Biochemist: A tryptophan on one strand of this target, an ASCH domain-containing protein from the Patescibacteria group, sits amid the binding site. What meets it?

The target sequence: MHHVAIMKKQWKLLEKIVLGKKTIESRWYKRRCEAWGKVRSGDTVFFKNSGEPITVRARVQKVIEFSDLTFSGMKKILKKYGGHDGIGSDDLNYFYHWVKGKKYCVLVFLQNPRRVQPFHINKKGFGSARAWLTMCNINAIRI

The starting 63-residue minibinder: VERYKAENSPLFQRFLERFRAALIEASREEGMSLKDFMKKREAEAADADDGGSYLGSLNVNLQ

In silico complex, binder last:
Amino acid sequence: MHHVAIMKKQWKLLEKIVLGKKTIESRWYKRRCEAWGKVRSGDTVFFKNSGEPITVRARVQKVIEFSDLTFSGMKKILKKYGGHDGIGSDDLNYFYHWVKGKKYCVLVFLQNPRRVQPFHINKKGFGSARAWLTMCNINAIRI
Amino acid sequence: VERYKAENSPLFQRFLERFRAALIEASREEGMSLKDFMKKREAEAADADDGGSYLGSLNVNLQ
């Protein structure tokens, strides 16, 4: 399968992927949607910034999926790290409640990242507000 | 694909620690509290034509 991962330009993450400095892409969902249950080892992920063409590709090394991000699991983590990293308890609490608010997390481990000749894609047919697209072959949506 | 319940996964705990550290580092580079940084990034994502939160895309490396 092929995938398109849409990234935020301001975070300049595509360069880090190409350099091997970013080897994991994580996606967090309230429902089982988008990347959840669709990514397999050996798949290809194409990366683009929002509003820009695809410029990077990588292979999927492995996928790990986490479910049941529960409050009890978050309390255990909060106890371990409460106030110890030099940030206020409000900040720690906000972070862990944000994580708890997501029920599902997908980790996509990347290998063999490289630049590709830039190309645009047609996102019609996937619906609005999607940041992860899955298809049989990227050429079907390539412009 | 390996699937785990997050509560019982040392791997998830390790990832979460590194994810939090990456968010803290990014917030400090922008001179913001972690809470304000996360709120800003969530608000920016909410108005994008692609939708969704991109906080999970932050640079995290487990290896």

Structural biologist: That is target Trp28, met by phenylalanines on the binder's first helix. The binder's opening strand pairs with target Val63 to Ser67, its second helix lies against target Tyr94 and Trp98, and a long loop reaches target Ser26. All structures and binding changes here are computed, not observed.

Biochemist: The best design so far is each round's parent sequence. Does K39G/R41E at least equal it?

Structural biologist: Yes, it is predicted to match it. In the second helix, Gly39 gives up most of lysine's contact with target Tyr94, while Glu41 stays against target Trp11 and adds a salt bridge to target Lys8. These may offset each other. The parent sequence stays.

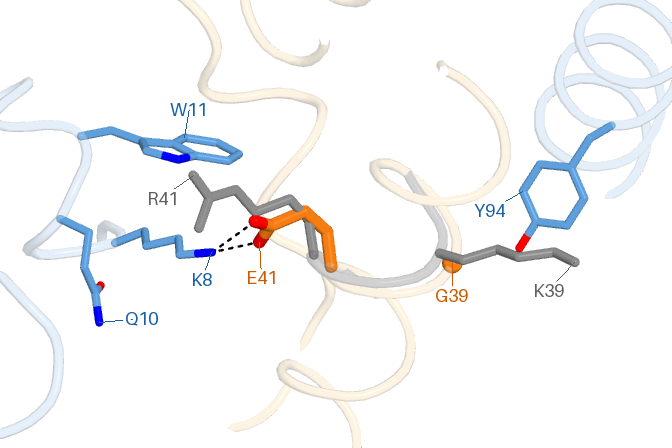
R41E/K39G near target Lys8, Trp11 and Tyr94, with old side chains gray, new ones orange and target residues blue. Only one of the repeated predictions is pictured each time, with dashes for its possible hydrogen bonds; some don't hold up in repeat predictions, and the text doesn't count them.

Biochemist: Does R3F/G56E strengthen, weaken or preserve binding?

Structural biologist: Weakens it, by this estimate. Binder Phe3 gains contact with target Trp36 but cannot keep arginine's salt bridge to target Glu65. Loop residue Glu56 reaches target Arg27 and Trp28 but loses the backbone pairing with target Ser26, which may depend on glycine's flexibility.

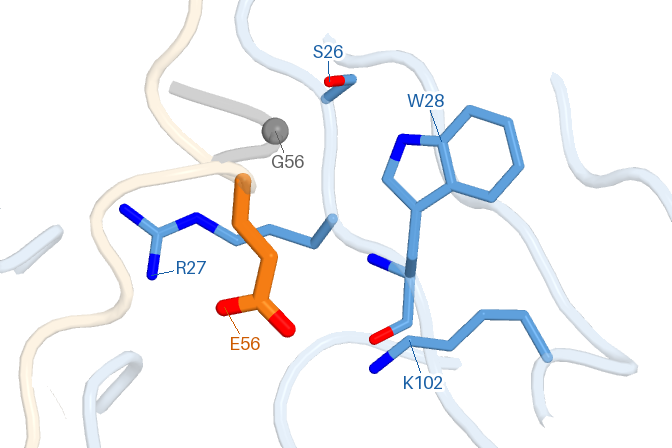
G56E beside target Ser26, Arg27 and Trp28.

Biochemist: Does Y4R/F19W make the binder stick better?

Structural biologist: No, predicted binding is worse. Binder residues 4 and 6 both lose backbone hydrogen bonds to target Ser67, suggesting a frayed strand pairing. The bulkier binder Trp19 touches the same target aromatics as before: Trp28, Phe95 and Trp98.

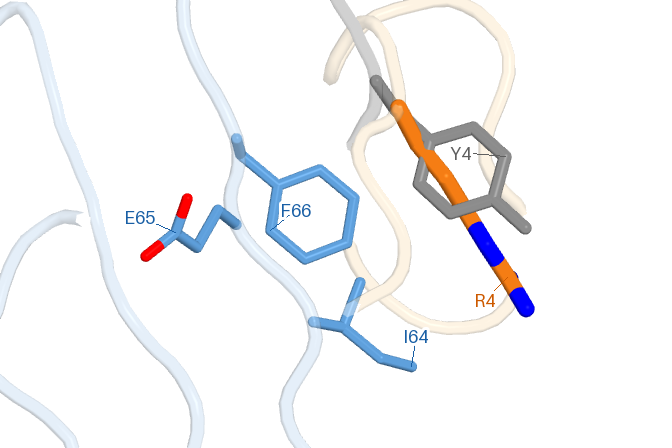
Y4R beside target Ile64, Glu65 and Phe66.

Biochemist: Is Y4E/K35M a better binder than the parent sequence?

Structural biologist: No, they are modelled as on par, so the parent sequence stays. Binder Glu4 loses target Ile64 but keeps its backbone bonds to target Glu65 and Ser67. Binder Met35 lies against target Asp91 and Tyr94 as lysine does, so that charge seems dispensable.

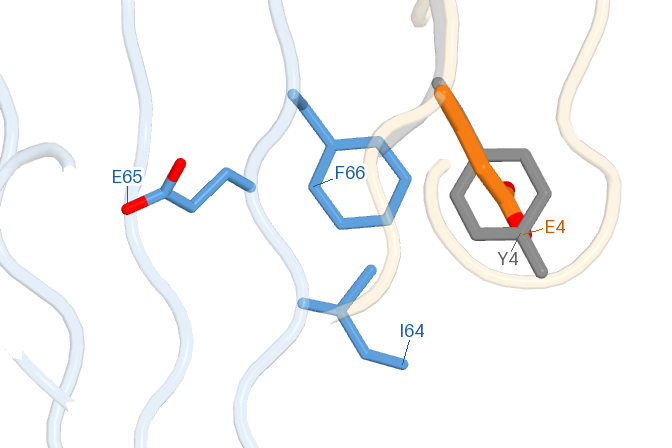
Y4E beside target Ile64, Glu65 and Phe66.

Biochemist: With L23D/K35V/V60P, would binding suffer?

Structural biologist: Yes, badly, in the prediction, which cannot place the binder reliably. In the parent sequence, Leu23 rests on target Phe95, a poor neighbor for a charge. Valine is also unfavorable in helices, and proline constrains the loop at 60, so the cause is uncertain.

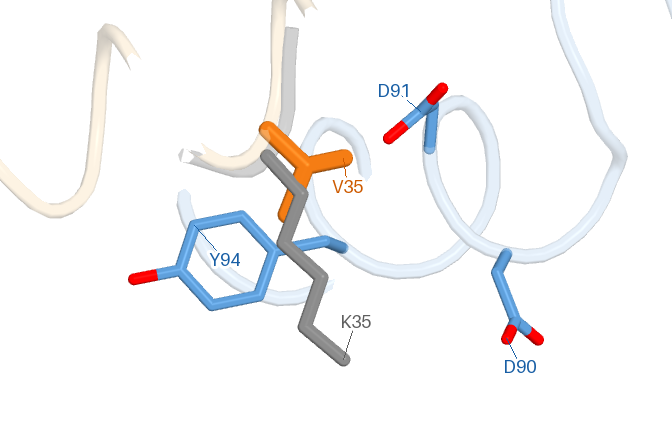
K35V near target Asp90, Asp91 and Tyr94, with the variant laid onto the earlier pose.

Biochemist: Does F12R/R41L equal the parent sequence?

Structural biologist: No, it is predicted to fall short. Binder Phe12 fills a hydrophobic patch of target Trp28, Phe66, Leu69 and Met74. Arginine keeps only Phe66 and Leu69, and its charge probably suits them poorly. Binder Leu41 still touches target Trp11.

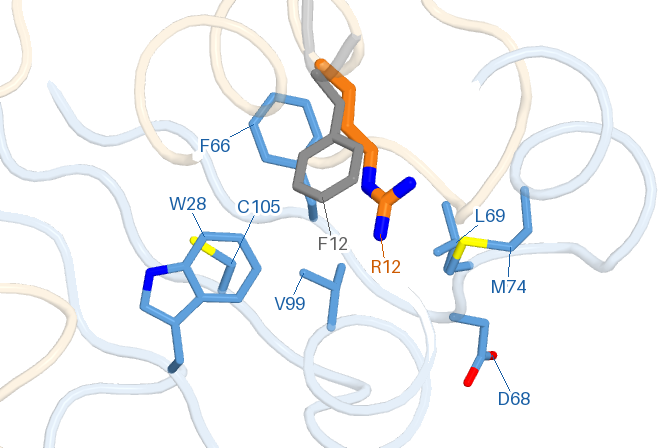
F12R among target Trp28, Phe66, Leu69 and Met74.

Biochemist: What is your estimate for F12Y/L62Q?

Structural biologist: Weaker predicted binding. Binder Tyr12 loses target Met74 and brings a hydroxyl into nonpolar surroundings. Near the binder's end, polar Gln62 largely abandons leucine's hold on target Ile24 and Phe109. Either could be responsible.

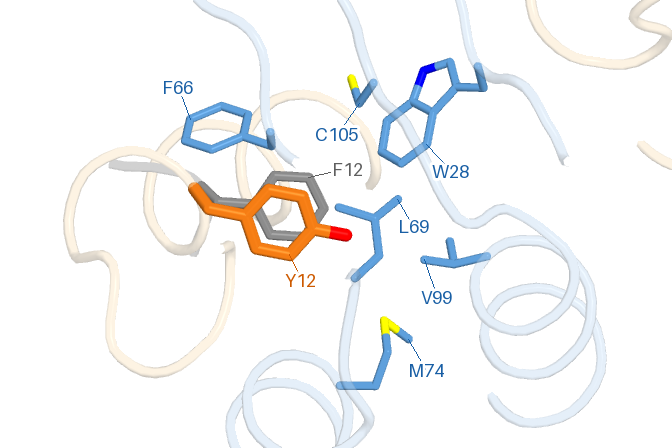
F12Y among target Trp28, Phe66, Leu69 and Met74.

Biochemist: Does F12I/N61K improve binding?

Structural biologist: No, predicted binding stays roughly level, and the parent sequence stands. Binder Ile12 settles against target Ile64 and Phe66, while binder Lys61 loses asparagine's hydrogen bond to target Thr23. Being nonpolar may matter more at 12 than having a ring. Backbone bonds to target Ser67 go too, so losing them is not always costly.

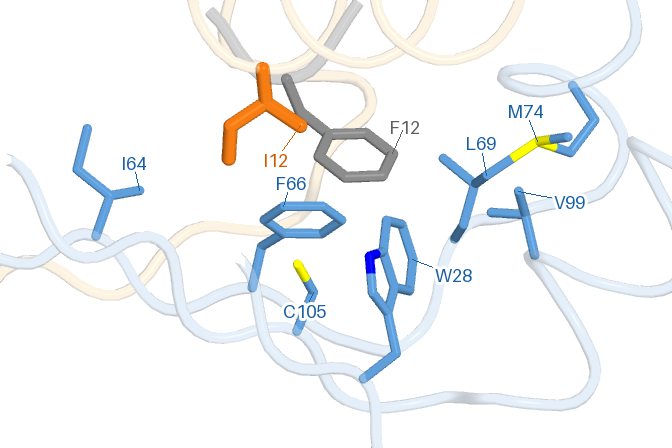
F12I near target Trp28, Ile64 and Phe66.

Biochemist: Is S9N/E17D/A21S the better binder?

Structural biologist: Yes, it is predicted to be, and it becomes the parent sequence. The edited sites do not explain why: binder Asn9 only grazes target Phe66, the shorter Asp17 loses its hydrogen bond to target Tyr81, and Ser21 has no steady partner. Binder Phe12 and Leu16 newly reach target Val99 and Phe71, respectively, so the first helix may sit better.

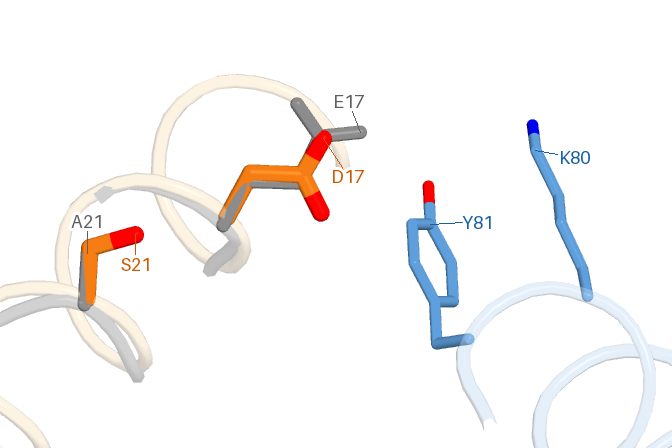
E17D/A21S near target Lys80 and Tyr81.

Biochemist: Would D49M/S53H hurt binding?

Structural biologist: Yes, binding is expected to suffer. Both loop positions only brush the target before and after, 49 near target Ala129 and 53 near target Trp98. Binder Phe12 loses target Val99, but the local contacts offer no clear explanation.

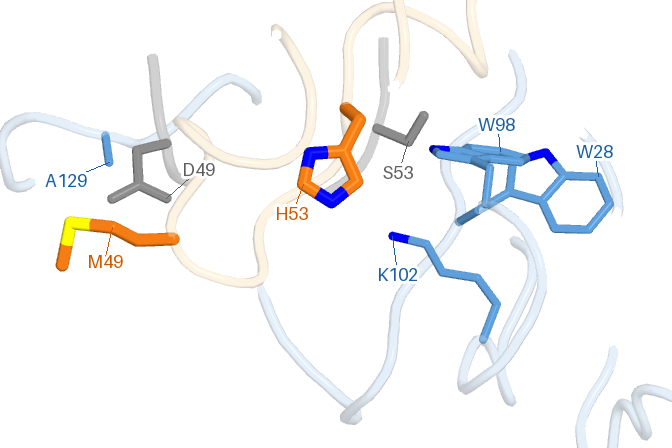
S53H/D49M near target Trp28, Trp98, Lys102 and Ala129.

Biochemist: Does D50R/L58K hold up against the parent sequence?

Structural biologist: No, it falls short in the model, and the pose shifts. Binder residue 50 loses its light contact around target Arg130, and residue 58 its backbone hydrogen bond to target Lys22. Added positive charge may be unwelcome beside those basic residues.

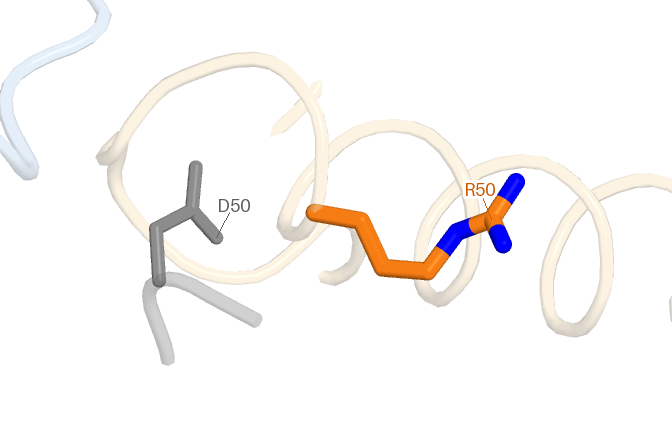
D50R, with the old binder laid onto the new pose and no target residue close enough to draw.

Biochemist: Does Y4N/F19Y/E44I strengthen or weaken binding?

Structural biologist: Weakens it greatly, by this estimate. Binder Asn4 keeps the strand pairing but loses target Ile64, and binder Tyr19 loses target Trp98. Binder Ile44 trades hydrogen bonds with target Lys8 and Trp11 for simple packing. Since Glu4 loses Ile64 without evident cost, I suspect positions 19 and 44 more.

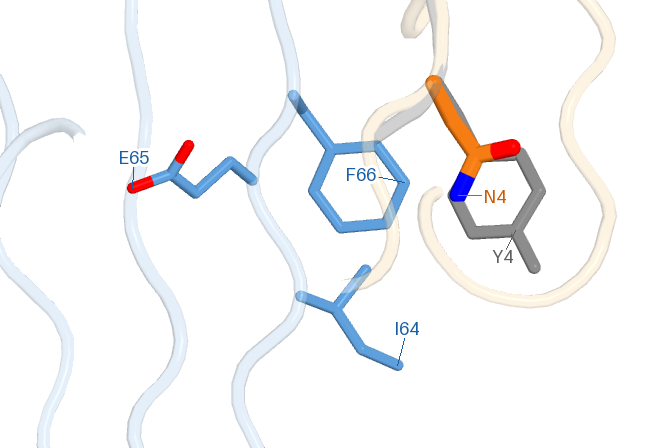
Y4N beside target Ile64, Glu65 and Phe66.

Biochemist: Does E2D/N9V make it stick better?

Structural biologist: No, predicted binding is much worse. Binder Asp2 keeps the backbone bonds to target Val63 and Glu65, and binder Val9 still only grazes target Phe66, which explains little. Asparagine often caps the start of a helix and valine cannot, so the cost might lie within the binder.

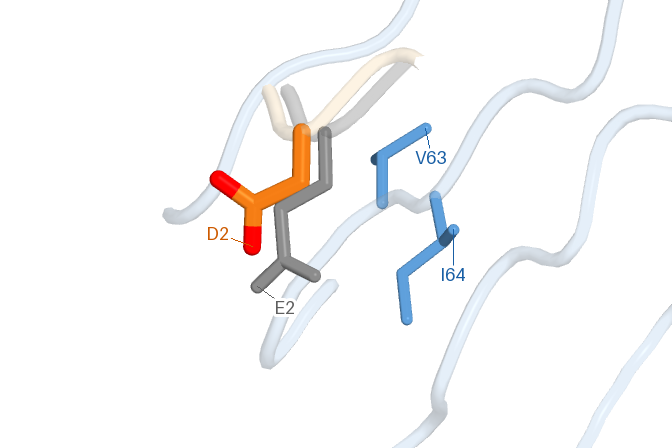
E2D beside target Val63 and Ile64.

Biochemist: Is R20L/R41V better than the parent sequence?

Structural biologist: Yes, far better in the prediction, and it becomes the new parent sequence. Binder Leu20 gives up arginine's contact and hydrogen bond with target Tyr96 but stays against target Tyr81 and Phe95, rings that plausibly prefer an uncharged neighbor. Binder Val41 keeps target Trp11. Elsewhere, binder Glu7 gains target Phe71 and binder Phe12 gains target Cys105. Neither edit can take sole credit.

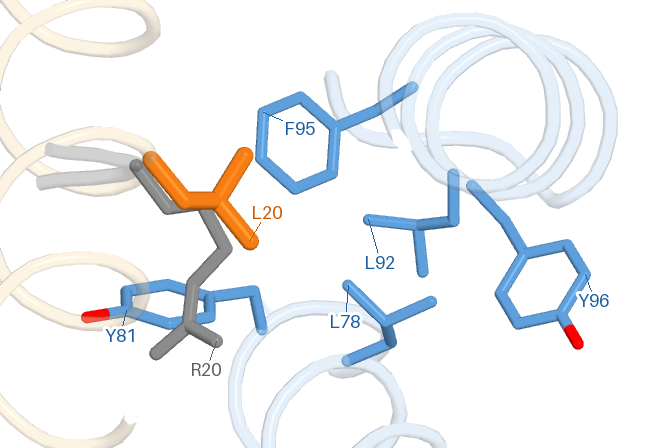
R20L among target Leu78, Tyr81, Phe95 and Tyr96.

Biochemist: Would binding suffer with F15R/L55D?

Structural biologist: Yes, severely, as modelled. Binder Arg15 loses phenylalanine's contact with target Ser26 and puts a charge against target Ile24 and Leu107. In the loop, Asp55 loses leucine's contact with target Trp98. Both probably spoil hydrophobic packing.

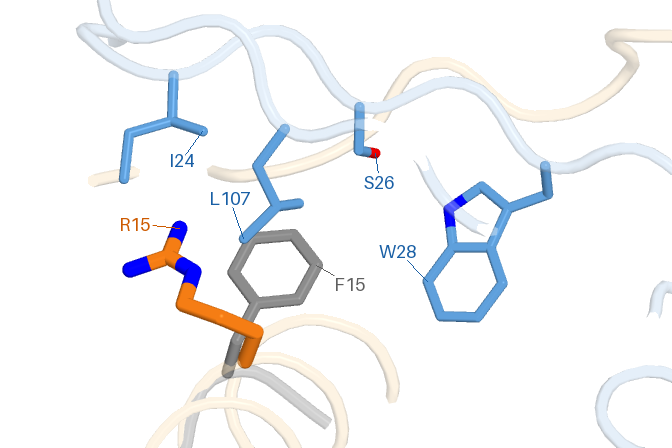
F15R among target Ile24, Ser26, Trp28 and Leu107.

Biochemist: Does A6M/L34K at least match the parent sequence?

Structural biologist: No, it is predicted to fall far short, although binder Lys34 gains a salt bridge with target Asp91. The larger binder Met6 reaches target Thr70 and Gly73 but loses a backbone bond to target Asp68. Neighboring Glu7 loses target Phe71 and Ser72, perhaps through crowding.

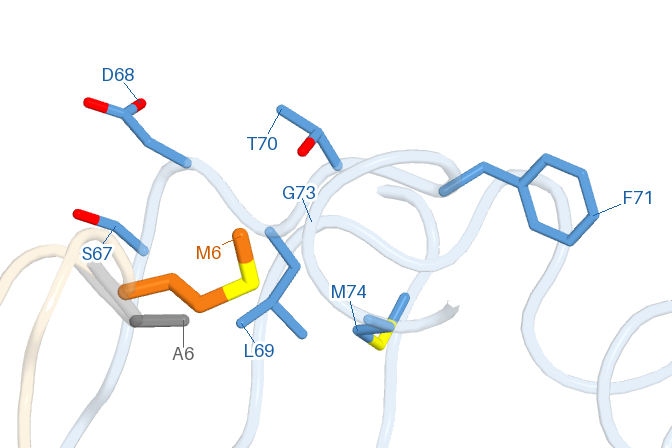
A6M beside target Ser67, Asp68, Leu69 and Thr70.

Biochemist: Your estimate for E7Y/F12L/S57D?

Structural biologist: Much weaker predicted binding. Binder Tyr7 loses the hydrogen bonds to target Ser72, and binder Leu12 loses target Trp28, Phe71 and Cys105. Binder Asp57 gains a salt bridge with target Arg27, but serine's hydrogen bond to target Glu25 gives way to a likely repulsion.

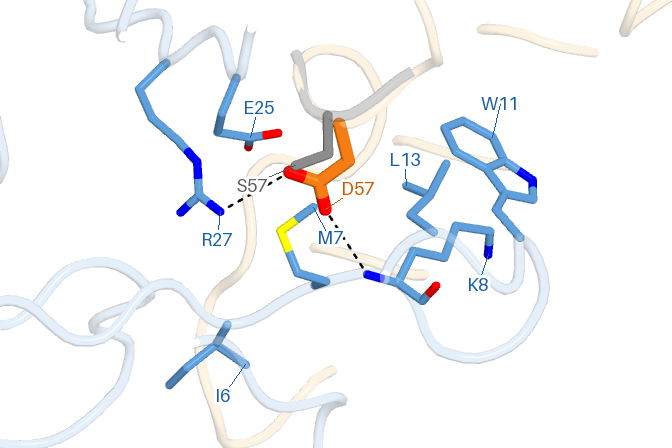
S57D near target Met7, Glu25 and Arg27.

Biochemist: Does K5P/L34M improve binding?

Structural biologist: No, it is expected to worsen it. Binder Pro5 largely loses lysine's contact with target Asp68, and proline may distort the pairing strand. Binder Met34 keeps target Asp91 and adds target Phe95, yet the pair still comes out behind.

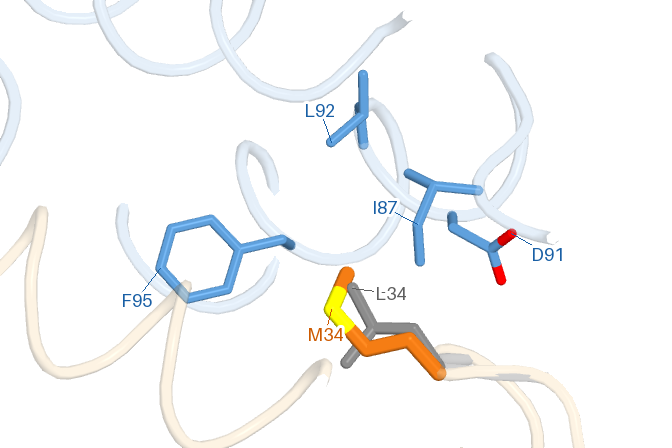
L34M near target Ile87, Asp91 and Phe95.

Biochemist: Is D50M/S57Y the better binder?

Structural biologist: No, it is predicted to be much poorer. In this parent sequence, Asp50 forms salt bridges with target Lys48 and Lys123, which methionine cannot replace. Bulky binder Tyr57 rests on target Trp11, losing target Met7 and the hydrogen bond to target Glu25.

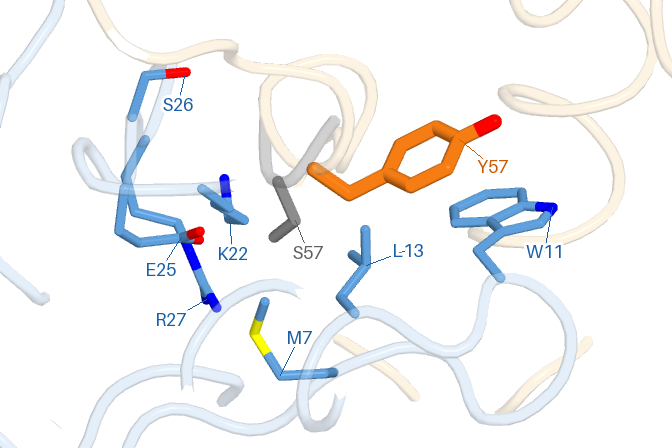
S57Y near target Met7, Trp11 and Glu25.

Biochemist: Which design comes out best overall?

Structural biologist: The one carrying S9N/E17D/A21S and R20L/R41V. It is predicted to bind far better than the start, with a confidently modelled interface.

Its sequence: VERYKAENNPLFQRFLDRFLSALIEASREEGMSLKDFMKKVEAEAADADDGGSYLGSLNVNLQ

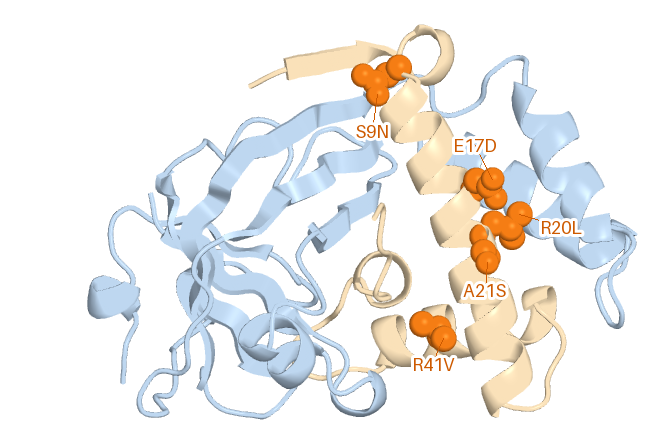
The final complex, with the target pale blue, the binder pale orange and side chains that differ from the start as orange spheres.

Biochemist: What does this target want from a binder?

Structural biologist: The predictions favor a nonpolar face on the first helix: Phe12, Phe15, Leu16 and Phe19 covering the region around target Trp28, with Leu20 and Leu23 against target Phe95. They favor an opening strand paired with target Glu65 and Ser67, followed by a small residue at binder position 6 and Glu7 bonding to target Ser72. In the binder's long loop, they favor acidic Asp50 beside the target lysines, Leu55 on target Trp98, flexible Gly56, and small, neutral Ser57 beside target Glu25. Binder position 41, against target Trp11, appears more tolerant.

They disfavor charges or hydroxyls in the hydrophobic core, proline in the strand, and added bulk at binder positions 6 and 57. A new salt bridge is no guarantee of a predicted gain. Because the edits come in groups, each preference for a single position remains an inference.